The target is the J domain of the DnaJ protein P58IPK homolog from Arabidopsis thaliana. Its site is mostly helical, combining a lysine-rich stretch with aliphatic and aromatic side chains and a loop histidine. The binder is a nanobody, and both chains are numbered sequentially rather than by an antibody convention. All structures here are computed, not measured, so every effect on binding is a prediction.

Target sequence: DWYKILGISRTASISEIKKAYKKLALQWHPDKNVGNREEAENKFREIAAAYEILGDDDKRARFDRGE

Starting nanobody: QVQLVESGGGLVQPGGSLRLSCAASGFTISPNYEIAFGWFRQAPGQGLEAVAAIFVDDGDIYYADSVKGRFTISRDNSKNTLYLQMNSLRAEDTAVYYCAAIFFNRENPANFEAYWGQGTLVTVSS

In silico complex, binder last:
């Protein structure tokens, strides 16, 4: 569930989605987490994947419909 | 060639203030990238912590909970210079502070490039 990955409501605005993505990207940026780089890279990939879908109106609509 | 040069670190007493500066040069603004300028810090024996950041496109600002209300990040629009005003400093703020420029690829958000300065030491001690 992409909304759970970003920690936001299914009714979140595009502005809220972008803000959640930005906050999480800073927290899990691979260079920031030198001591656990593999975990940080995995987390960052998840966050980026969620934003790729939810940050695009057409892709978000398709996801919400179950497509 | 992207370069980031920090300044303004030093020794200060608890409750005091410092202002850090970061001069950025050698990069080209591109429509393909979204840029975040920020400050990270690393205390002895700790990992890096994101302190504050500005996202260039919309001016959105992030602060770590530990610094909210005490630190203010700002940017000079006419230069690529980033500032961190640090007030009400505490011993736990002692760290090396790094300026960072993070470039997020707009077409592929999983791709990124990060550039770091050399760091400036802030010591908060009696």
């Amino acid at each position: 569930d992409w909304y759970k990955i970003l920690g936001i409501s299914r009714t979140a605005s595009i502005s809220e989605i972008k803000k959640a993505y930005k906050k999480l990207a800073l927290q899990w940026h691979p260079d920031k987490n030198v001591g656990n780089r593999e975990e940080a890279e995995n987390k960052f990939r998840e966050i980026a994947a969620a934003y790729e879908i939810l940050g695009d109106d057409d892709k978000r609509a398709r996801f919400d419909r179950g497509e | 060639q992207v370069q980031l040069v920090e300044s303004g670190g030093g020794l200060v007493q608890p409750g005091g203030s410092l202002r850090l500066s970061c001069a950025a040069s050698g990069f080209t603004i591109s429509p393909n990238y979204e840029i975040a300028f920020g400050w990270f810090r690393q205390a002895p024996g700790q990992g890096l912590e994101a302190v504050a950041a500005i996202f260039v496109d919309d001016g959105d600002i992030y602060y770590a909970d530990s610094v909210k209300g005490r630190f203010t990040i700002s940017r000079d629009n006419s230069k690529n210079t980033l500032y961190l005003q640090m007030n009400s400093l505490r011993a736990e703020d002692t760290a090396v502070y790094y300026c960072a420029a993070i470039f997020f690829n707009r077409e592929n958000p999983a791709n990124f490039e990060a550039y770091w300065g050399q760091g400036t030491l802030v010591t908060v001690s009696s």

Initially, binder E34 in CDR1 and D58 in CDR2 form salt bridges with target K18 and K22, respectively. CDR2 residues A53, F55 and Y62 gather around target L26, while CDR3 covers target A25, H29, P30, F44, A48 and Y51. Each round edits the current lead, the best nanobody so far.

Round 1 combines F55P in CDR2 with P109Y in CDR3, and predicted binding is reduced. In the lead, F55 rests against target K22 and L26, and P109 against target A48 and Y51. The variant cannot be placed reliably, so its contacts are unknown. Moving proline's backbone constraint from one loop to another may distort both.

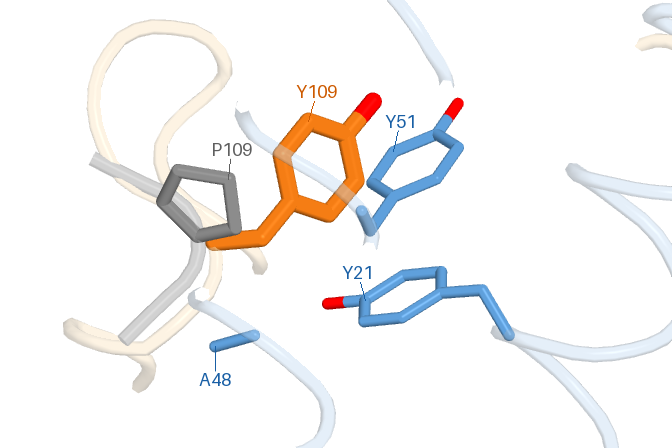
P109Y near target Y21, A48 and Y51, overlaid on the earlier pose, with the old side chain gray, the new one orange and target residues blue. In every panel, a dashed line is a polar contact in that particular model; the text counts only contacts that most of the models share.

In round 2, the CDR2 edits F55V and D58P are predicted to destabilize the complex greatly. No dependable pose emerges. Valine offers less surface for target K22 and L26, and proline cannot reproduce the salt bridge to K22, so either edit could contribute. The starting design remains the lead.

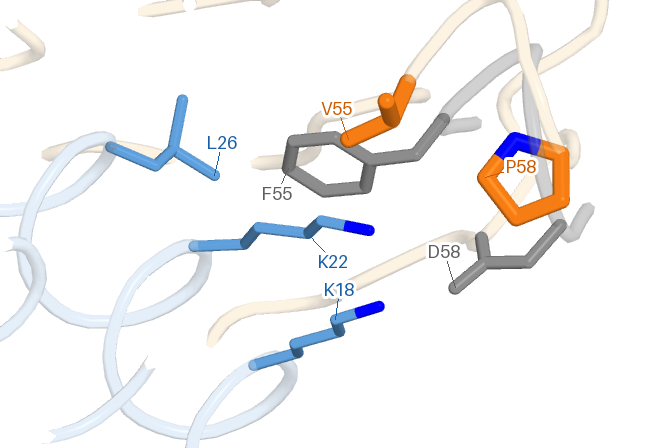
F55V and D58P beside target K18, K22 and L26.

Round 3 introduces F112L and A114S in CDR3, and the variant is predicted to bind better. Whereas F112 contacts target H29, P30 and F44, leucine retains only F44; position 114 still just brushes target H29. Binder F104 and the P109 backbone gain packing and a hydrogen bond, respectively, with target Y21, suggesting that the benefit comes from the loop resettling. Both edits are carried forward.

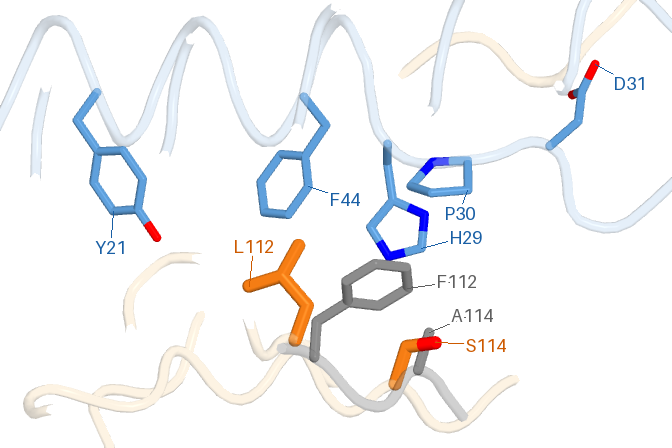
F112L and A114S with target Y21, H29, P30, D31 and F44.

Round 4 makes D58E in CDR2 with F104M and L112T in CDR3, a set that is expected to hurt binding. E58 bridges both target K18 and K22, and T112 hydrogen-bonds to target H29. However, methionine gives up the packing of F104 on target Y21, A25 and L26, and binder E34 and P109 lose their salt bridge and hydrogen bond. The new polar contacts apparently fail to compensate, and the edits are dropped.

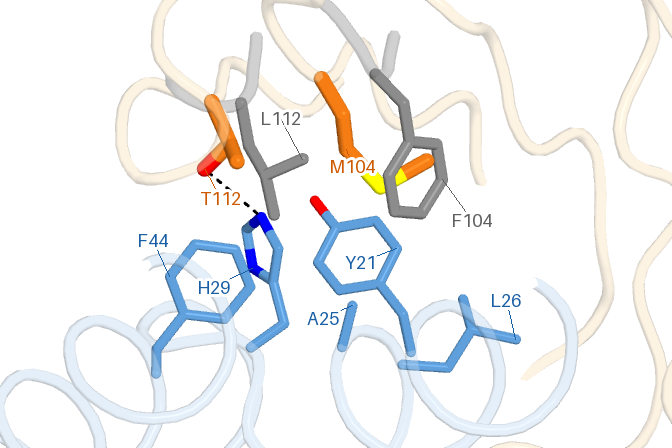
L112T and F104M among target Y21, A25, L26, H29 and F44.

With F55D, Y62D and P109Y, the round 5 variant is less likely to bind, by the model, and is set aside. Its placement is uncertain. The two CDR2 rings normally cover target L26 and neighboring lysines, and aspartate is plausibly a poor cover for leucine despite the positive charge nearby. The proline lying against target Y21, A48 and Y51 is also removed.

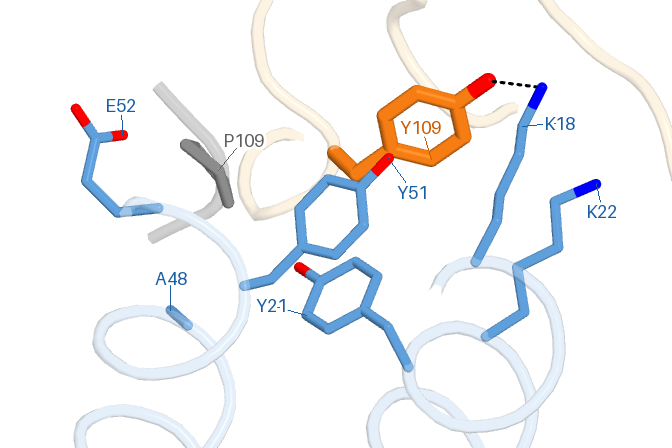
P109Y with surrounding target residues, including Y21, A48 and Y51.

Round 6 tests F55T, D58S and L112D, and predicted binding is sharply reduced. The model finds no convincing arrangement. The edits remove a ring from target K22 and L26, take away an acidic partner of K22, and put a charge where leucine meets target F44. Any of these may be costly, and the current lead stands.

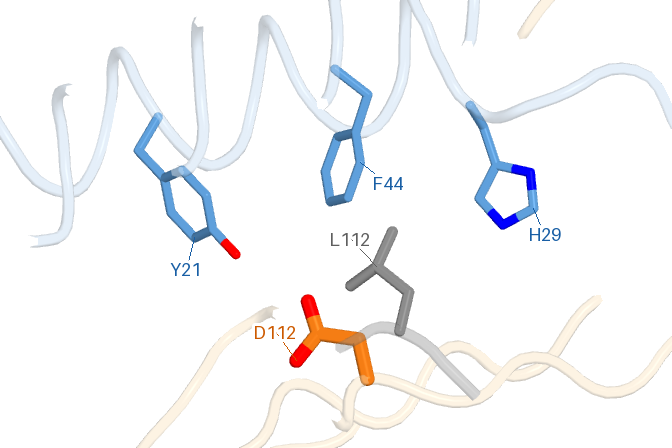
L112D overlaid on the earlier pose, near target Y21, H29 and F44.

In round 7, Y62L in CDR2 accompanies I102V and P109G in CDR3, and the design is predicted to bind worse. The binder shifts: residue 62 leaves target L26 and lies along K19, K22 and K23, while residue 102 moves from target H29 to L26. Glycine loses proline's packing and the backbone hydrogen bond to target Y21, perhaps also loosening CDR3. None of the edits is kept.

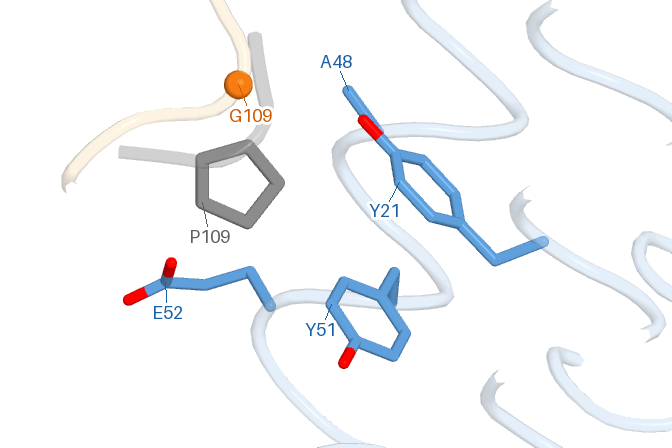
P109G beside target Y21, A48, Y51 and E52.

Round 8 brings I102L, F104W and L112Y into CDR3, and predicted binding is improved. The pose shifts, with L102 still against target H29. W104 hydrogen-bonds to target Y21 and contacts A25, H29 and F44. Where leucine met only target F44, Y112 lies along H29, P30, D31 and E41 and hydrogen-bonds to R37 and E41. Rings bearing polar groups seem to suit this mixed surface, although no edit is isolated. This variant becomes the current lead.

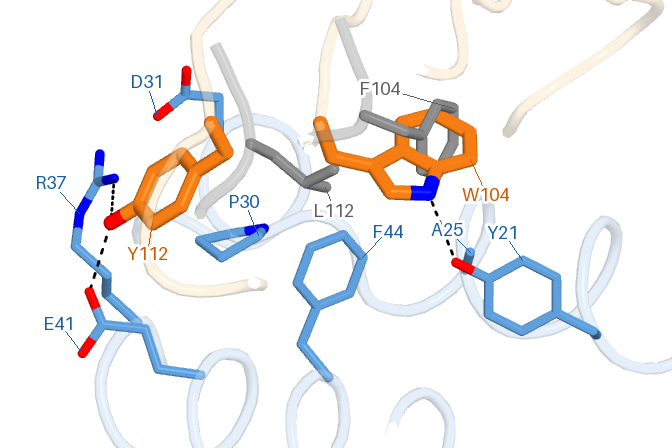
L112Y and F104W near target Y21, P30, R37, E41 and F44, with the old binder overlaid on the new pose.

Round 9 pairs N32G in CDR1 with E113Y in CDR3, which together are expected to help binding. Binder position 32 has no persistent contact before or after. Position 113 loses a backbone hydrogen bond to target H29 and only grazes H29 and D31. Elsewhere, binder D60 gains packing on target K22, and target L26 exchanges partners. These contacts do not clearly explain the gain. Both edits are retained.

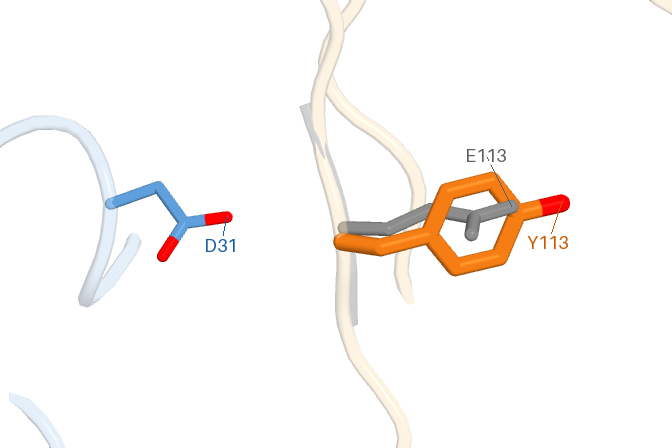
E113Y next to target D31.

The round 10 edits, F55D and Y112M, make the nanobody far less likely to bind, by the model. No reliable pose is available. Methionine lacks the hydroxyl that tyrosine offers target R37 and E41, and aspartate again replaces the ring over target K22 and L26. Weakening both patches at once may explain the large effect, and the edits are discarded.

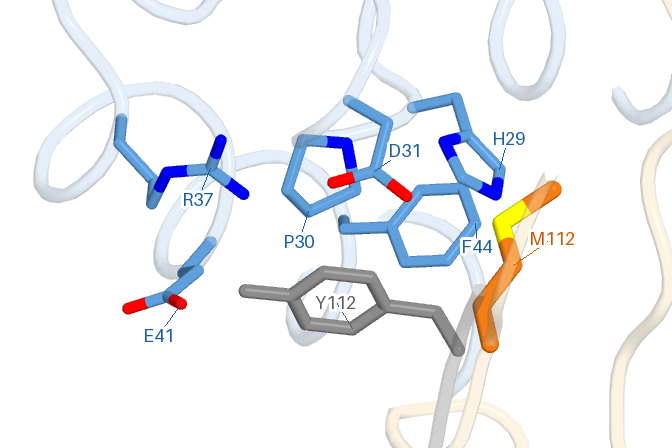
Y112M overlaid on the earlier pose, with target H29, P30, D31, R37, E41 and F44.

Round 11 places one edit in each CDR, A36P, D57N and F103Y, and predicted binding is essentially unchanged. P36 packs against target L26, which alanine scarcely reaches, but binder A53 and F55 lose that contact as others gain it. Position 57 makes no lasting contact, and position 103 keeps its backbone hydrogen bond to target H29. The exchanges appear to balance, and the lead stays as it is.

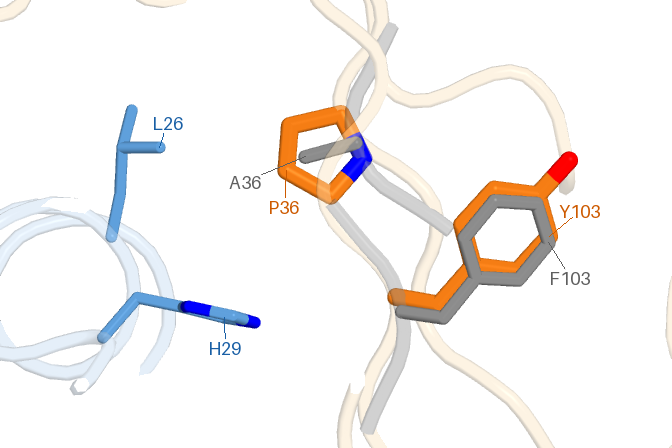
F103Y and A36P with target L26 and H29.

In round 12, I35V in CDR1 and V56I in CDR2 leave predicted binding about the same. Neither position consistently touches the target in either design, so removing or adding one carbon there probably matters little. The edits are not adopted.

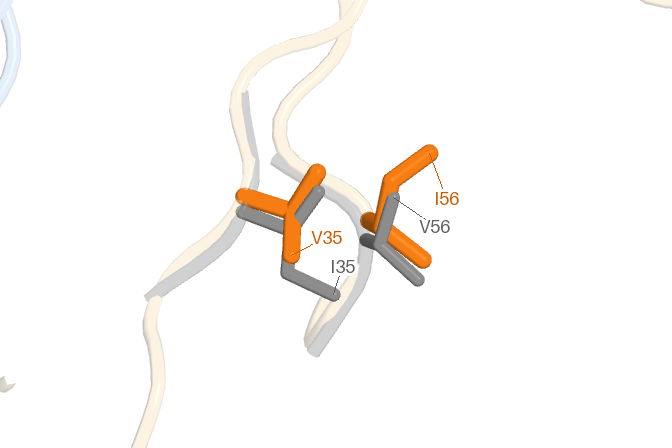
I35V and V56I, with no target residue close enough to be drawn.

Round 13 joins S30P and A36P in CDR1 to R106V in CDR3, and the set is predicted to stabilize the complex. Arginine only skims target Y21, whereas valine sits against target Y51. P36 again meets target L26, and binder P30 makes no steady contact. Since A36P also belonged to the neutral set in round 11, the valine contact or a stiffer CDR1 may make the difference. All three edits enter the current lead.

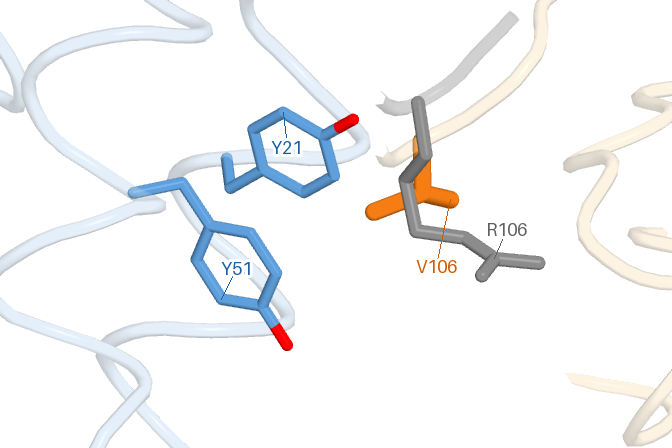
R106V near target Y21 and Y51.

Round 14 tries F55W, V106M and Y112H, and the variant is predicted to bind worse. W55 adds target L26 to its contact with K22, but M106 loses target Y51. H112 keeps the hydrogen bond to target E41 while relinquishing H29 and D31. The lost CDR3 packing may outweigh the larger CDR2 ring, and the lead is retained.

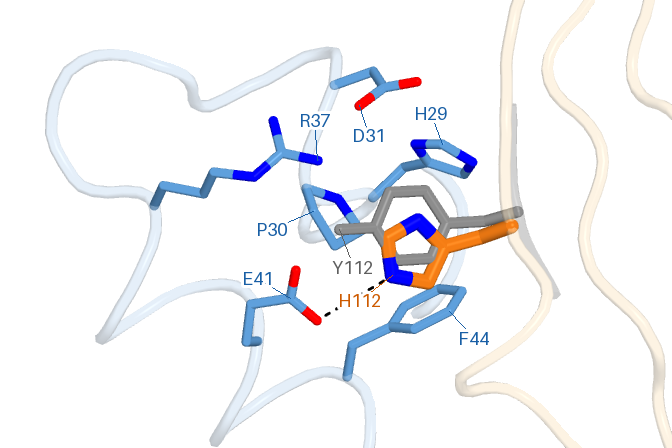
Y112H among target H29, P30, D31, R37, E41 and F44.

For round 15, CDR3 receives F103W, N105G and N111D, and predicted binding is reduced. The backbone at 103 still hydrogen-bonds to target H29, and the other two positions have no stable contact in either form. The contacts leave this result unexplained, though altered loop flexibility or charge could be involved. The edits are dropped.

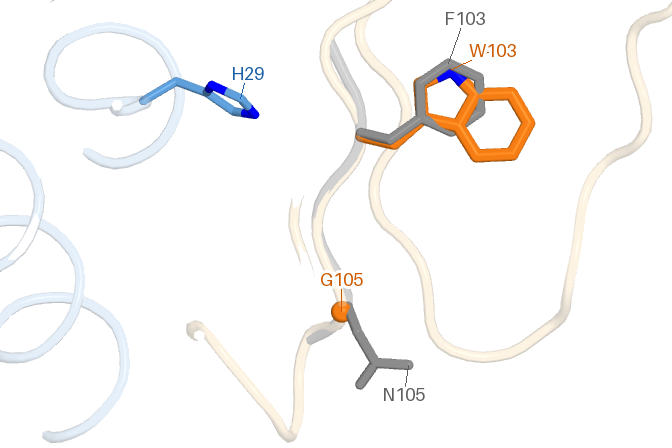
F103W and N105G with target H29.

In round 16, F55Q, D60L and V106W are expected to hurt binding severely. Q55 still contacts target K22. L60 lies against target K19 and K22 but cannot form the salt bridges that aspartate makes with both, and W106 loses the packing on target Y51. New bridges from binder E34 and D57 to target K22 apparently cannot make up for these losses, and the lead holds.

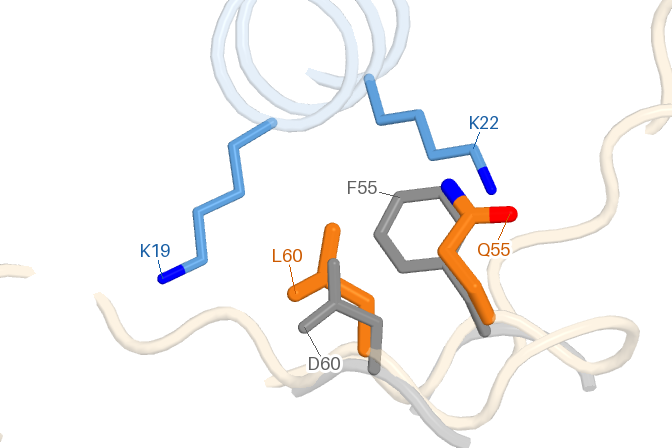
D60L and F55Q beside target K19 and K22.

Round 17 combines I61V in CDR2 with F103E in CDR3, a pair predicted to destabilize the complex. Position 61 still lacks a steady contact, and E103 preserves the backbone hydrogen bond to target H29. Binder L102 and Y113 even gain contacts, so the interface offers no clear cause; the ring at 103 may support the loop itself. Neither edit is kept.

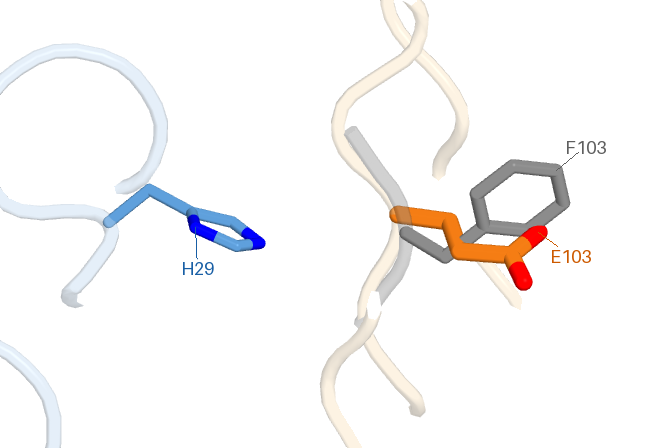
F103E next to target H29.

With D60S in CDR2 and Y113K in CDR3, the round 18 design is predicted to bind worse. Serine replaces the salt bridges to target K19 and K22 with a hydrogen bond to K22, although binder E34 and D57 now pair with that lysine. K113, like tyrosine, hardly reaches target H29 and D31. Removing an acid and adding a base plausibly weakens attraction to this lysine-rich site, and the edits are set aside.

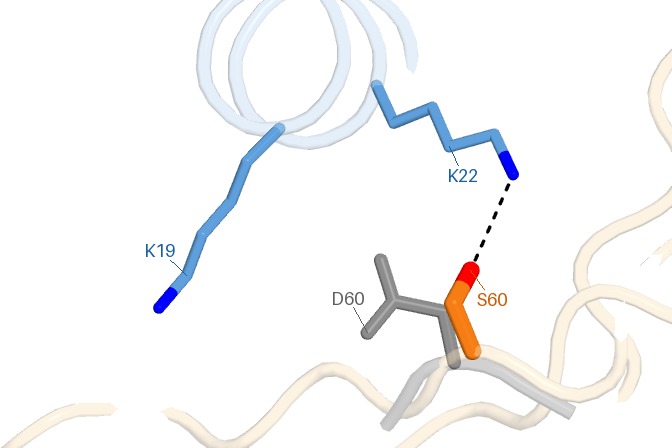
D60S beside target K19 and K22.

The best design overall is the round 13 lead, which has a confidently modeled interface and is predicted to bind far better than the start. It carries S30P, N32G, A36P, I102L, F104W, R106V, F112Y, E113Y and A114S.

Final nanobody: QVQLVESGGGLVQPGGSLRLSCAASGFTIPPGYEIPFGWFRQAPGQGLEAVAAIFVDDGDIYYADSVKGRFTISRDNSKNTLYLQMNSLRAEDTAVYYCAALFWNVENPANYYSYWGQGTLVTVSS

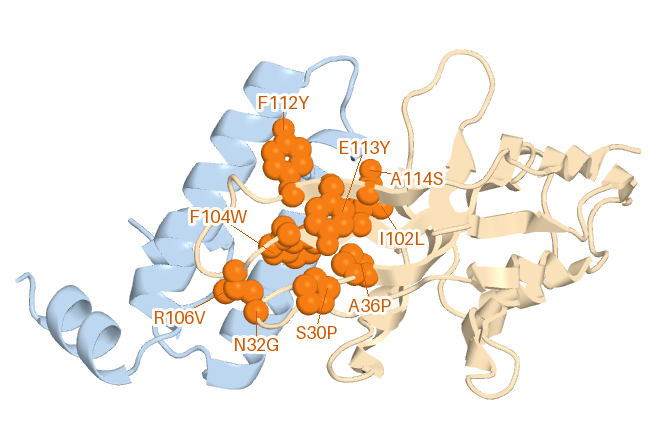
The final complex, with the target pale blue, the binder pale orange and side chains that differ from the start as orange spheres.

The predictions favor a binder that meets the target's lysines with acids and the adjoining surface with nonpolar side chains. Binder D58 and D60 pair with target K22, and D60 also with K19. Binder F55 and Y62 lie against target K22 and K23, respectively, while binder P36, Y62 and framework residues F40 and A50 surround target L26.

In CDR3, the predictions favor rings that can both pack and hydrogen-bond: W104 bonds to target Y21 and Y112 to target E41, and both cover target H29 and F44. Compact nonpolar residues complete this patch, with L102 on target H29, V106 on target Y51 and P109 on target F44 and A48. Further hydrogen bonds run from the F103 backbone to target H29, from S114 to target D31, and from the framework L48 backbone to target K32.

Because the edits come in groups, preferences at single positions remain inferences. With that limit, the predictions argue against replacing binder F55 or P109, giving up aspartate at 58 or 60, exchanging V106 for a bulkier residue, or putting threonine, aspartate, methionine or histidine at 112. An added salt bridge or hydrogen bond is not by itself expected to help binding when established packing is lost along with it.